# Side-chain swaps in a helical minibinder against a Kingella EVE domain

This site on an EVE domain-containing protein from Kingella poses a problem of mixed chemistry. It is built largely from loops, with basic and acidic side chains, exposed backbone groups and a short, mostly nonpolar stretch. A binder has to cover that surface while compensating the polar groups for the water they lose.

The target sequence, which may be one domain of the protein, is: MPHYFLLNTNLARHPQDHRFMLDNHVAAAFEDGYKEKITRISQGDYVFLYASKCGIVAYGRADGNVQQTDHLGILNQTYYQKLEPFIALEHAPMPASEIKAALGHSIAFVQTLIRLADGEKLLAHLQNRQQKG

The starting binder, 67 residues long, presents two helices joined by a loop: SLLREFAREQIRKALVAFEDLAEGYFVRVVKAHERITGREATADEHEGAEEIADAMMRAFRELMRQQ

Predicted complex (target, then binder):
């Protein structure tokens, strides 16, 4: 059974990190202590990319292959996994109010990576949105 | 040496553990604030909590590297 994760892109404080994820279709985290959280995501798991003040801006399925690259000139400070398929929602993000409605509870967005026990509800809502739009 | 590499790995594990604890604490702070105010935390309030947690992580990371 796949797990479901919400990943904060850190748009407000780290817009290049946000762009890295969206441009490269990856779930990524950066710097010692944060970057290791990418290893918690397994092959086939769903990842929803959340950007502050926007909402969910993309989602997809992780390939399970943790890769590394540099961050701000420092060796191997980015861990990432590719998301395939990758569904971009930048044109019409799902705002936090709609996320809450789909899940039936609020989320503390202070976390970098959140495992969503009820994430299948969010996936279903997003897939239904796309079929209608 | 092998001891130096072992110590480096223990420091990395400590950074991961500290980050988890810091996030867990601020999740509880945000939820307590929501109960007190009777409303959901705003995006600015979430960003403020994230900024403090990140600042604590940066300070801890620097301290561990100086050891």
């Amino acid at each position: 059974m796949p797990h479901y994760f919400l990943l904060n892109t850190n748009l407000a404080r780290h817009p290049q990190d946000h762009r890295f994820m969206l441009d490269n279709h990856v779930a990524a985290a950066f710097e010692d202590g944060y970057k290791e959280k990418i290893t918690r995501i397994s092959q086939g798991d769903y990842v929803f990319l959340y950007a502050s003040k926007c909402g969910i801006v993309a989602y997809g399925r992780a390939d399970g292959n943790v890769q590394q690259t540099d961050h701000l000139g420092i060796l191997n400070q980015t861990y990432y996994q590719k998301l395939e398929p990758f569904i971009a929602l930048e044109h019409a993000p799902m705002p936090a109010s709609e996320i809450k409605a789909a899940l039936g509870h609020s989320i503390a967005f202070v976390q970098t990576l959140i495992r969503l026990a009820d994430g299948e509800k969010l996936l279903a809502h997003l897939q239904n949105r796309q079929q209608k739009g | 040496s092998l001891l130096r590499e072992f110590a480096r790995e223990q420091i990395r594990k400590a950074l991961v553990a500290f980050e988890d604890l810091a996030e867990g604490y601020f999740v509880r702070v945000v939820k307590a604030h929501e109960r007190i105010t009777g409303r959901e935390a705003t995006a600015d309030e979430h960003e403020g909590a994230e900024e403090i947690a990140d600042a604590m992580m940066r300070a801890f990371r620097e301290l561990m590297r100086q050891q």

The structures and binding effects described here are all model predictions, and none is an experimental finding. Each trial makes one or two swaps in the parent, meaning the best design up to that point, and is judged against it.

## Trial 1: E40->D

Binding-wise, the E40->D variant is predicted to be greatly improved, and it becomes the parent. Position 40 lies in the binder's loop, where either acid rests against target K100 and forms a salt bridge with it. The new contact appears elsewhere, as a hydrogen bond from binder K31 to target S106. Aspartate is shorter by a methylene, so it may hold K100 in a way that lets helix 1 settle against the S106 loop.

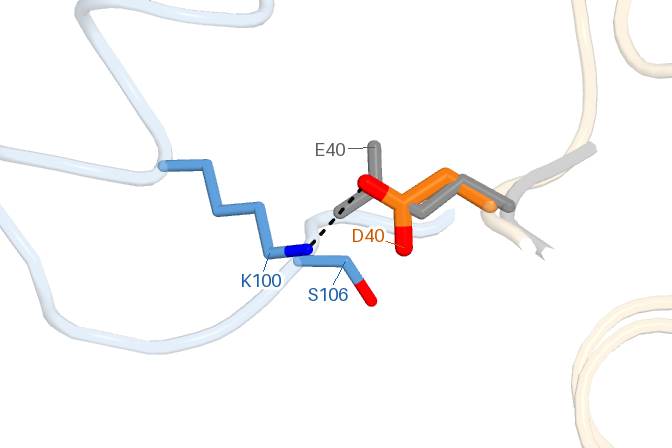
E40->D with target K100 and S106, showing the old side chain in gray, the new one in orange and target residues in blue. These views use one predicted model apiece and draw its polar contacts as dashes; some don't hold up in repeat predictions, and the text doesn't count them.

## Trial 2: D44->H/D54->E

Following D44->H/D54->E, the target is expected to be bound far less well than by the parent. Both positions are on helix 2. In the parent, D44 pairs with target K53, while D54 bridges to target R13 and hydrogen-bonds to target Y34. The variant cannot be placed reliably on the target. Losing the charge at 44, lengthening the acid at 54, or both could be responsible, and neither swap is kept.

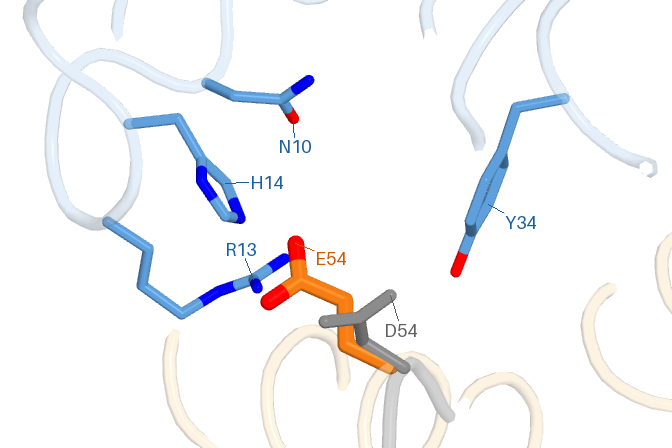
D54->E with target N10, R13, H14 and Y34, the variant overlaid on the parent's pose.

## Trial 3: D44->E

For D44->E, predicted affinity is essentially flat. Glutamate preserves the salt bridge from helix 2 to target K53 and also lies against that side chain. Lysine is long and flexible, which probably lets it meet an acid of either length. The parent keeps D44.

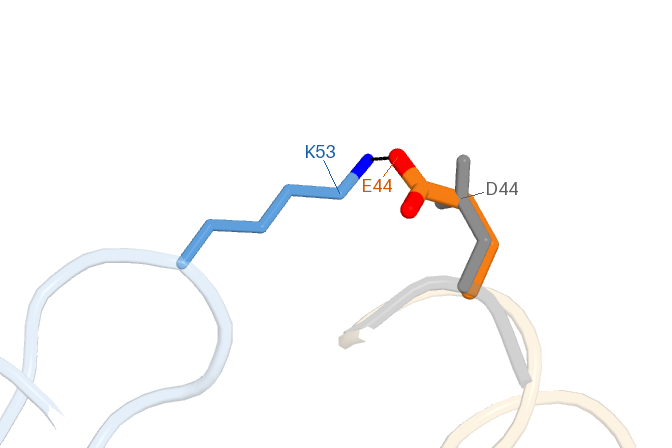
D44->E beside target K53.

## Trial 4: A43->S

In binding terms, the A43->S variant is modelled as about unchanged. This helix 2 residue leans on target K53 as either alanine or serine. The added hydroxyl picks up no hydrogen bond to the target, so the two small side chains seem to do the same job. Alanine stays.

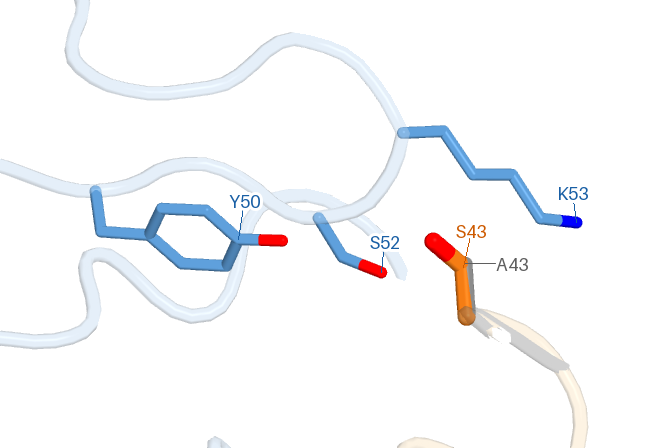
A43->S with target Y50, S52 and K53.

## Trial 5: R12->Y/R61->M

With R12->Y/R61->M, the target is predicted to be bound less well than by the parent. On helix 1, R12 gives up its salt bridge to target E36, and the tyrosine lies against target D32. On helix 2, R61 loses a salt bridge to target E31 and a hydrogen bond to the D32 backbone, while methionine only grazes D32.

Binder V27 and V30 gain nonpolar contacts, but L15 and F26 lose theirs, and E47 parts from target K53. Removing positive charge opposite an acidic patch is the likely cost, though it cannot be apportioned between the swaps. Both arginines stay.

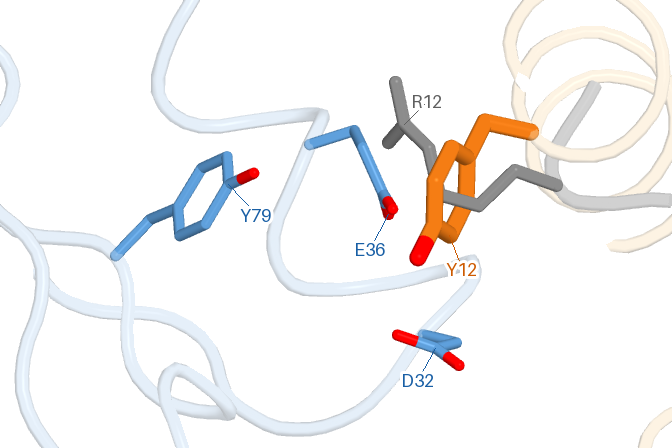
R12->Y with target D32, E36 and Y79.

## Trial 6: E5->A

Computed affinity holds level for E5->A. The position is early in helix 1, and neither side chain makes a lasting contact with the target. Alanine generally favors helices, but no benefit shows here, and the swap is not carried forward.

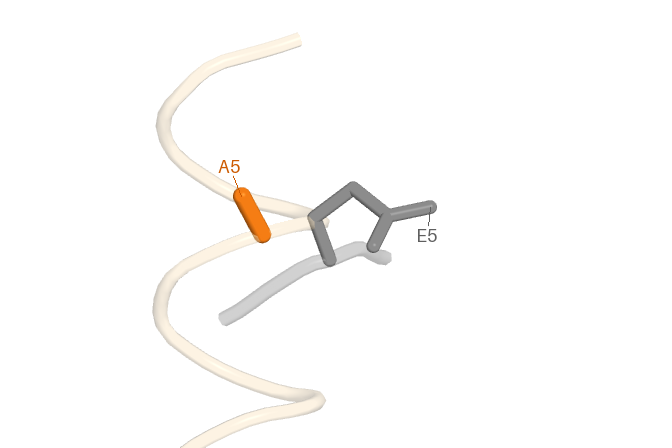
E5->A, with no target residue near enough to draw.

## Trial 7: E50->F

As for binding, the E50->F variant is predicted to match the parent. E50, on helix 2, hydrogen-bonds to target N8 and touches target V110. Phenylalanine cannot make that bond, but spreads its ring across target N8, V110 and Q111. Surrounding contacts shuffle too: binder E34 gains a hydrogen bond to target S106, while binder E47 loses its bridge to target K53. Gains and losses appear to cancel, and the parent stands.

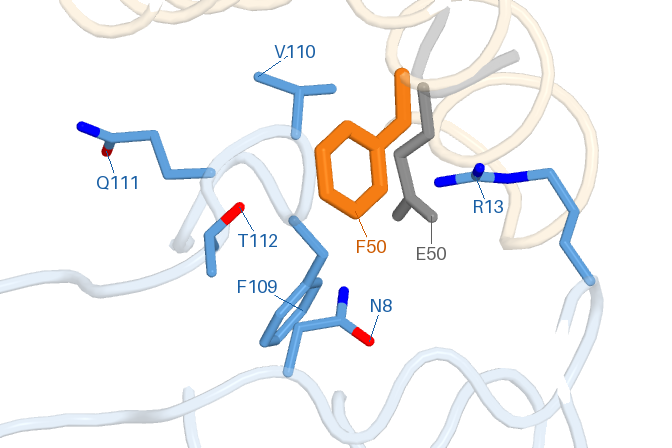
E50->F with target N8, R13 and F109 through T112.

## Trial 8: D44->Y/R61->K

After D44->Y/R61->K, the target is expected to be held far more weakly than by the parent. No dependable bound arrangement emerges, and the pair is dropped. Tyrosine removes the charge facing target K53 and adds bulk. Lysine stays positive but lacks the branched guanidinium that probably helps R61 reach both target E31 and the D32 backbone. Either helix 2 change could account for the result.

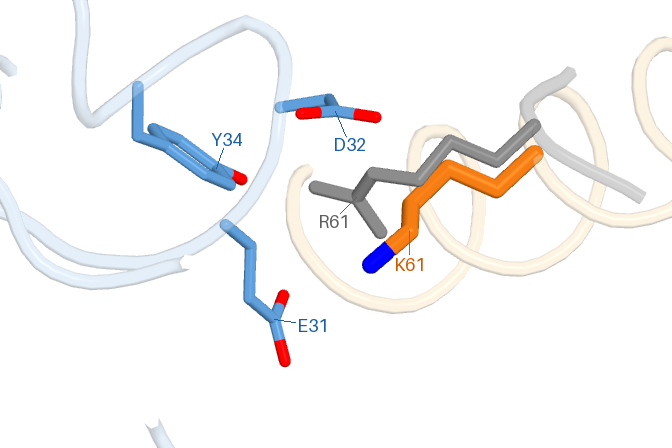
R61->K with target E31, D32 and Y34, the variant superimposed on the parent's pose.

## Trial 9: K31->Y

For K31->Y, predicted affinity is sharply down. K31 reaches from helix 1 to hydrogen-bond with both the side chain and the backbone of target S106, the link that appeared with D40. The tyrosine variant has no trustworthy placement. A rigid ring presumably cannot stand in for a flexible chain whose amine donates in several directions, and K31 is retained.

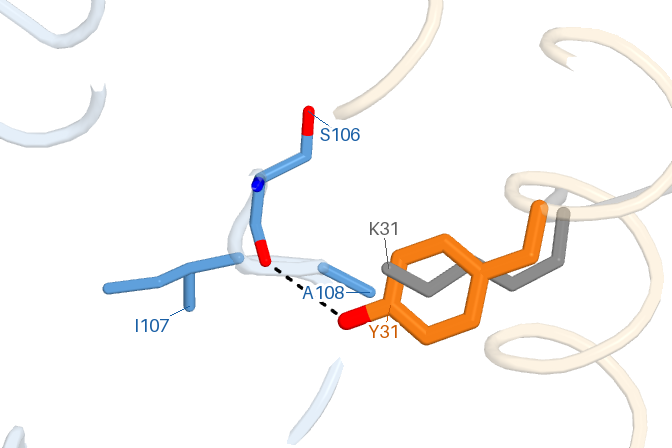
K31->Y with target S106, I107 and A108.

## Trial 10: A49->V

Binding-wise, the A49->V variant is computed to be about the same. Both residues meet target V110 from helix 2. With valine present, binder V30 and H46 also reach V110, while binder F26 loses touch with it. The nonpolar cluster seems to absorb a little extra bulk by rearranging, without net gain, so A49 remains.

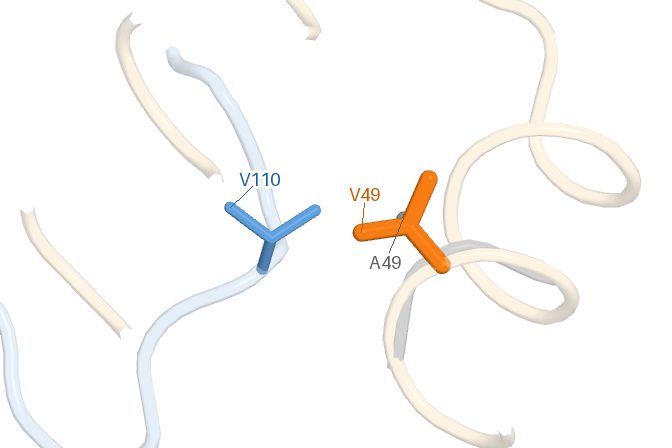
A49->V beside target V110.

## Trial 11: V27->W

Following V27->W, the target is predicted to be bound much more poorly than by the parent. V27 sits on helix 1 against target A108 and Q111, and with tryptophan there the complex becomes uncertain. A nonpolar neighborhood need not have spare room, and the indole is probably too large for a spot where the helix runs close to the target loop. Valine stays.

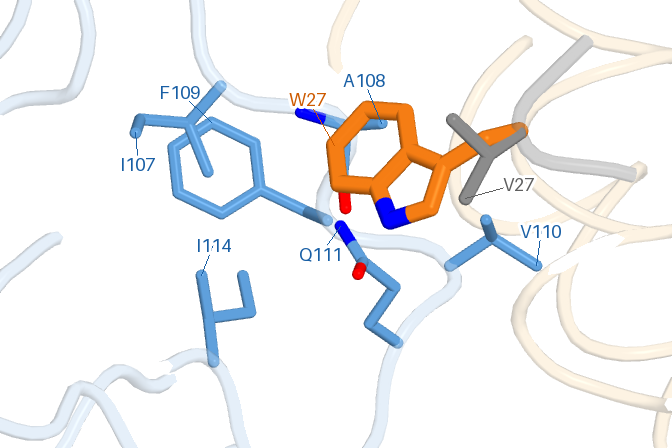
V27->W with target I107 through Q111 and I114, the variant laid over the parent's pose.

## Trial 12: D54->E

Modelled affinity falls steeply with D54->E alone. The longer acid still forms a salt bridge with target R13, but no longer lies snugly against it, and its hydrogen bond moves from target Y34 to target H14. Binder E47 also loses its bridge to target K53.

Since charge is conserved, the placement of the carboxylate seems to be what matters. This swap could have sufficed for the drop in trial 2, which leaves the effect of D44->H unknown. D54 is kept.

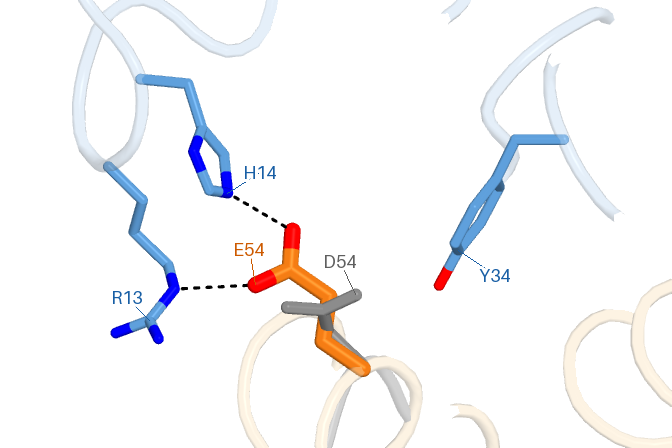
D54->E with target R13, H14 and Y34.

## Trial 13: E34->S

In binding terms, the E34->S variant is predicted to be severely impaired. Binder E34, on helix 1, only brushes target S106, yet the serine variant finds no convincing position on the target. The contacts do not explain this. Serine's lower helix propensity might contribute, but that is conjecture. The parent keeps E34.

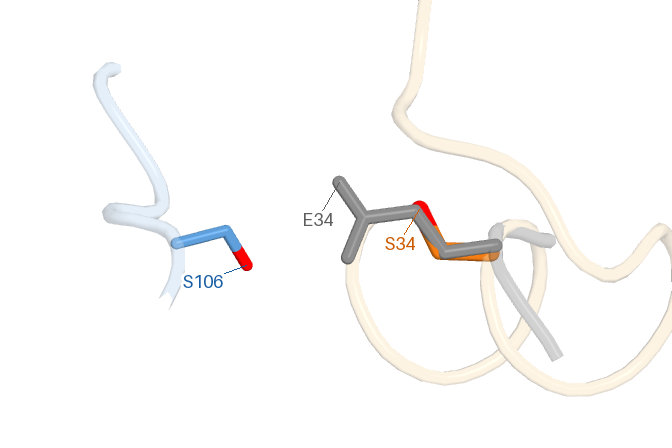
E34->S with target S106, the variant overlaid on the parent's pose.

## Trial 14: E23->Q

With E23->Q, the target is expected to be bound far more weakly than by the parent. From helix 1, E23 forms a salt bridge with target K37, lies against target Q111, and hydrogen-bonds to the backbone and side chain of target T112. Glutamine has nearly the same shape, but is neutral and replaces an acceptor oxygen with a donor group. The variant cannot be positioned with confidence, which suggests that the carboxylate itself is needed. The swap is discarded.

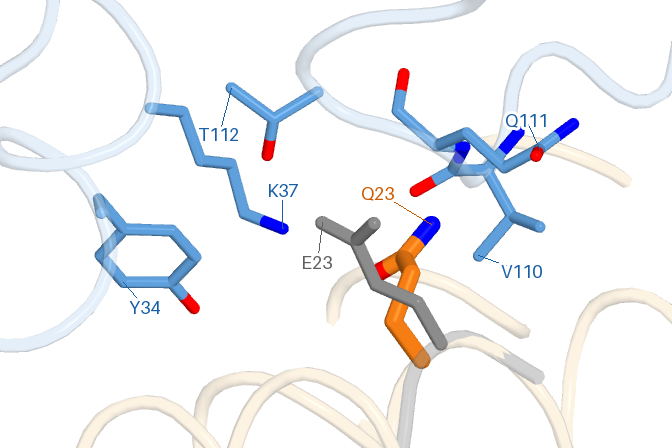
E23->Q with target Y34, K37 and V110 through T112, the variant set onto the parent's pose.

## Trial 15: A49->K/R61->H

For A49->K/R61->H, computed affinity is far lower, and the bound geometry is unresolved. Lysine puts a long, charged chain where alanine met nonpolar target V110. Histidine is shorter than arginine and mostly neutral, so it is probably a poor partner for target E31. The parent stands. Every variant lacking R61 has fared worse, but each carries a second swap, so the case for that arginine is circumstantial.

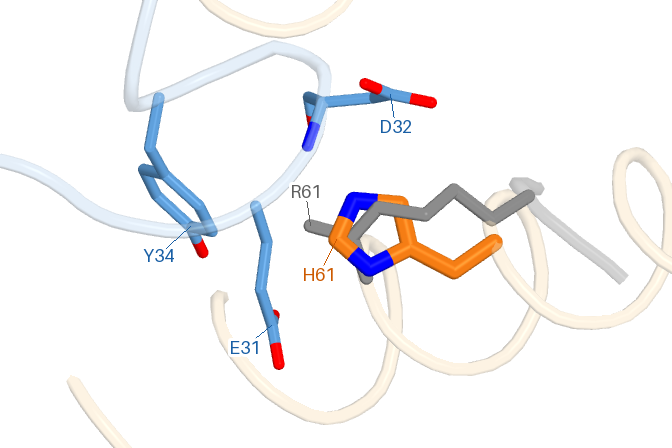
R61->H with target E31, D32 and Y34, the variant laid over the parent's pose.

## Trial 16: E23->T

As for binding, the E23->T variant is modelled as greatly impaired. Again no reliable complex results. Threonine can hydrogen-bond, but it is short, uncharged and unlikely to span target K37 and T112. Together with the glutamine result, this implies that polarity alone is insufficient at binder position 23, and glutamate stays.

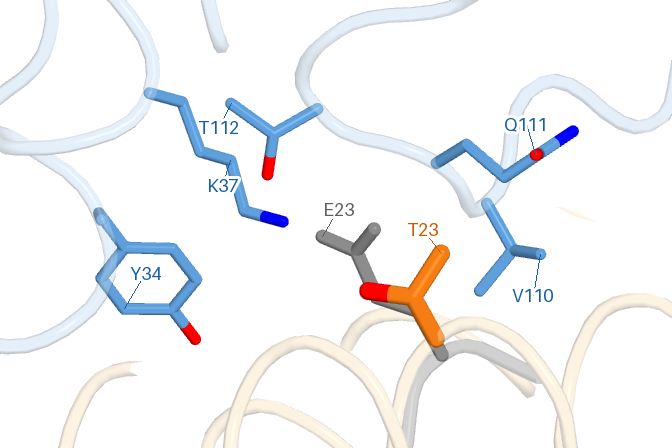
E23->T with target Y34, K37 and V110 through T112, the variant superimposed on the parent's pose.

## Trial 17: F26->M/E50->K

After F26->M/E50->K, the target is predicted to be bound better than by the parent, and both swaps are carried forward. On helix 1, methionine only skims target V110, where phenylalanine made fuller contact. On helix 2, lysine still touches V110, but hydrogen-bonds to target N10 in place of N8. Binder V27 now reaches V110, and binder E23 nestles against target T112.

There are apparent costs: K50 sits near the like charge of target R13, and binder E23 and E47 lose their bridges to target K37 and K53, respectively. The new hydrogen bond and repacking may outweigh these, but neither swap can be credited alone.

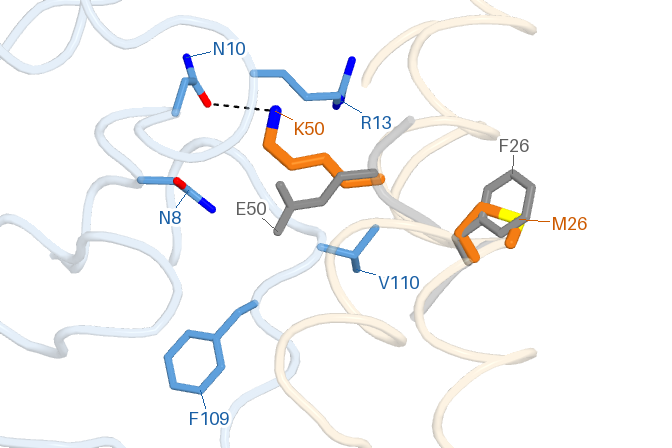
F26->M/E50->K with target N8, N10, R13, F109 and V110.

## Trial 18: E19->S

Predicted affinity goes up with E19->S, and this variant becomes the parent. E19, on helix 1, lies across target G33, Y34 and K37 and forms a salt bridge with the lysine. Serine keeps the Y34 contact and hydrogen-bonds to K37 and the G33 backbone.

One helical turn away, binder E23 regains its K37 bridge and meets Y34, though it sits less closely against target T112, and binder H46 loses a hydrogen bond to the target F109 backbone. The two glutamates may have been competing for one lysine, in which case a small neutral neighbor would let E23 engage it.

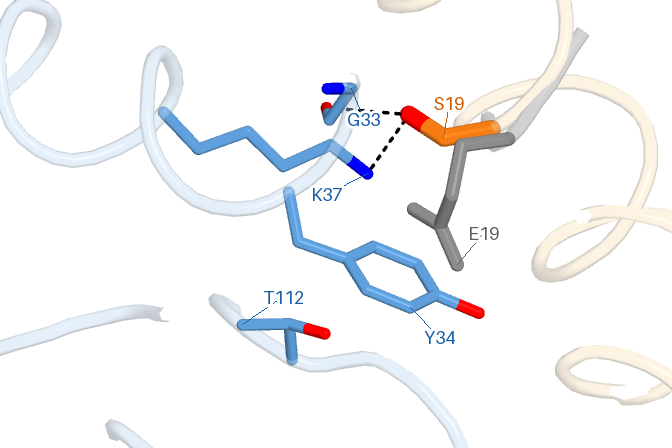
E19->S with target G33, Y34, K37 and T112.

## Trial 19: D40->E/K50->R

Binding-wise, the D40->E/K50->R variant is predicted to be about unchanged, so neither swap is kept. Arginine retains the hydrogen bond to target N10, adds one to the target V110 backbone and touches target N8. E40 still pairs with target K100, but the bond from binder K31 to target S106 disappears, mirroring trial 1. Binder V27 also leaves target A108, and binder E47 loses its bond to target S52. A gain at 50 may offset a loss at 40, although this trial cannot separate them.

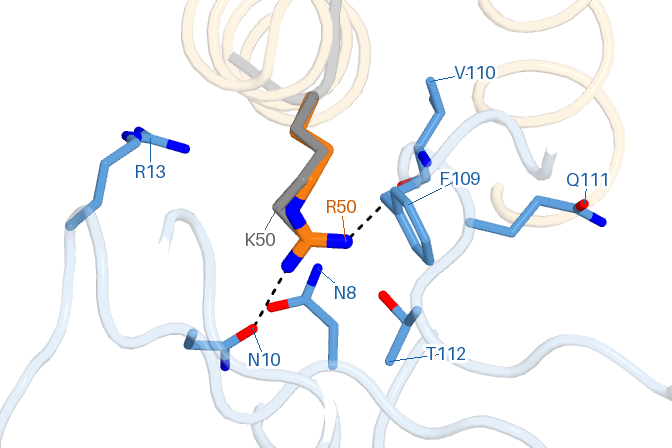
K50->R with target N8, N10, R13 and F109 through T112.

## The resulting design

The best design in the series is that of trial 18, carrying E19->S/F26->M/E40->D/E50->K. It is predicted to bind far better than the start, and its interface is modelled with confidence.

Its sequence is: SLLREFAREQIRKALVAFSDLAEGYMVRVVKAHERITGRDATADEHEGAKEIADAMMRAFRELMRQQ

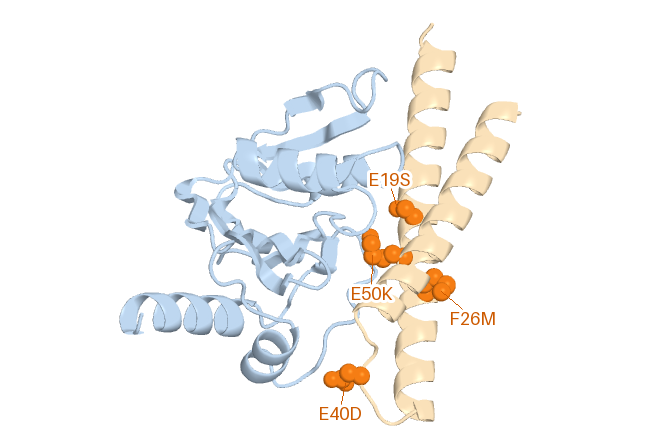
The whole final complex, with the target in pale blue, the binder in pale orange and side chains that differ from the start as orange spheres.

## What this target wants from a binder

The predictions favor precisely placed polar groups around a compact nonpolar patch. The best-supported binder anchors are glutamate at 23 for target K37 and T112, aspartate at 54 for target R13 and Y34, and lysine at 31 for target S106. Aspartate is preferred at binder position 40, opposite target K100, and serine at 19, beside target G33 and K37. Binder R12 and R61 appear to suit the target's acidic E31, D32 and E36, on the evidence of paired swaps only.

Against target A108 through Q111, the predictions favor modest nonpolar side chains: valine at binder position 27, and alanine or valine at 49. Binder M26 and K50 are favored as a pair, although position 50 accepts quite varied chemistry. There is also latitude for alanine at 5, serine at 43 and either acid at 44.

The changes to avoid, by these predictions, are large aromatics at binder positions 27 and 31, neutral replacements at 23, a longer acid at 54, and serine at 34 despite that position's slight contact. Even aspartate and glutamate must be judged site by site: exchanged alone, they are about equivalent at 44, while the shorter acid is strongly favored at 40 and 54.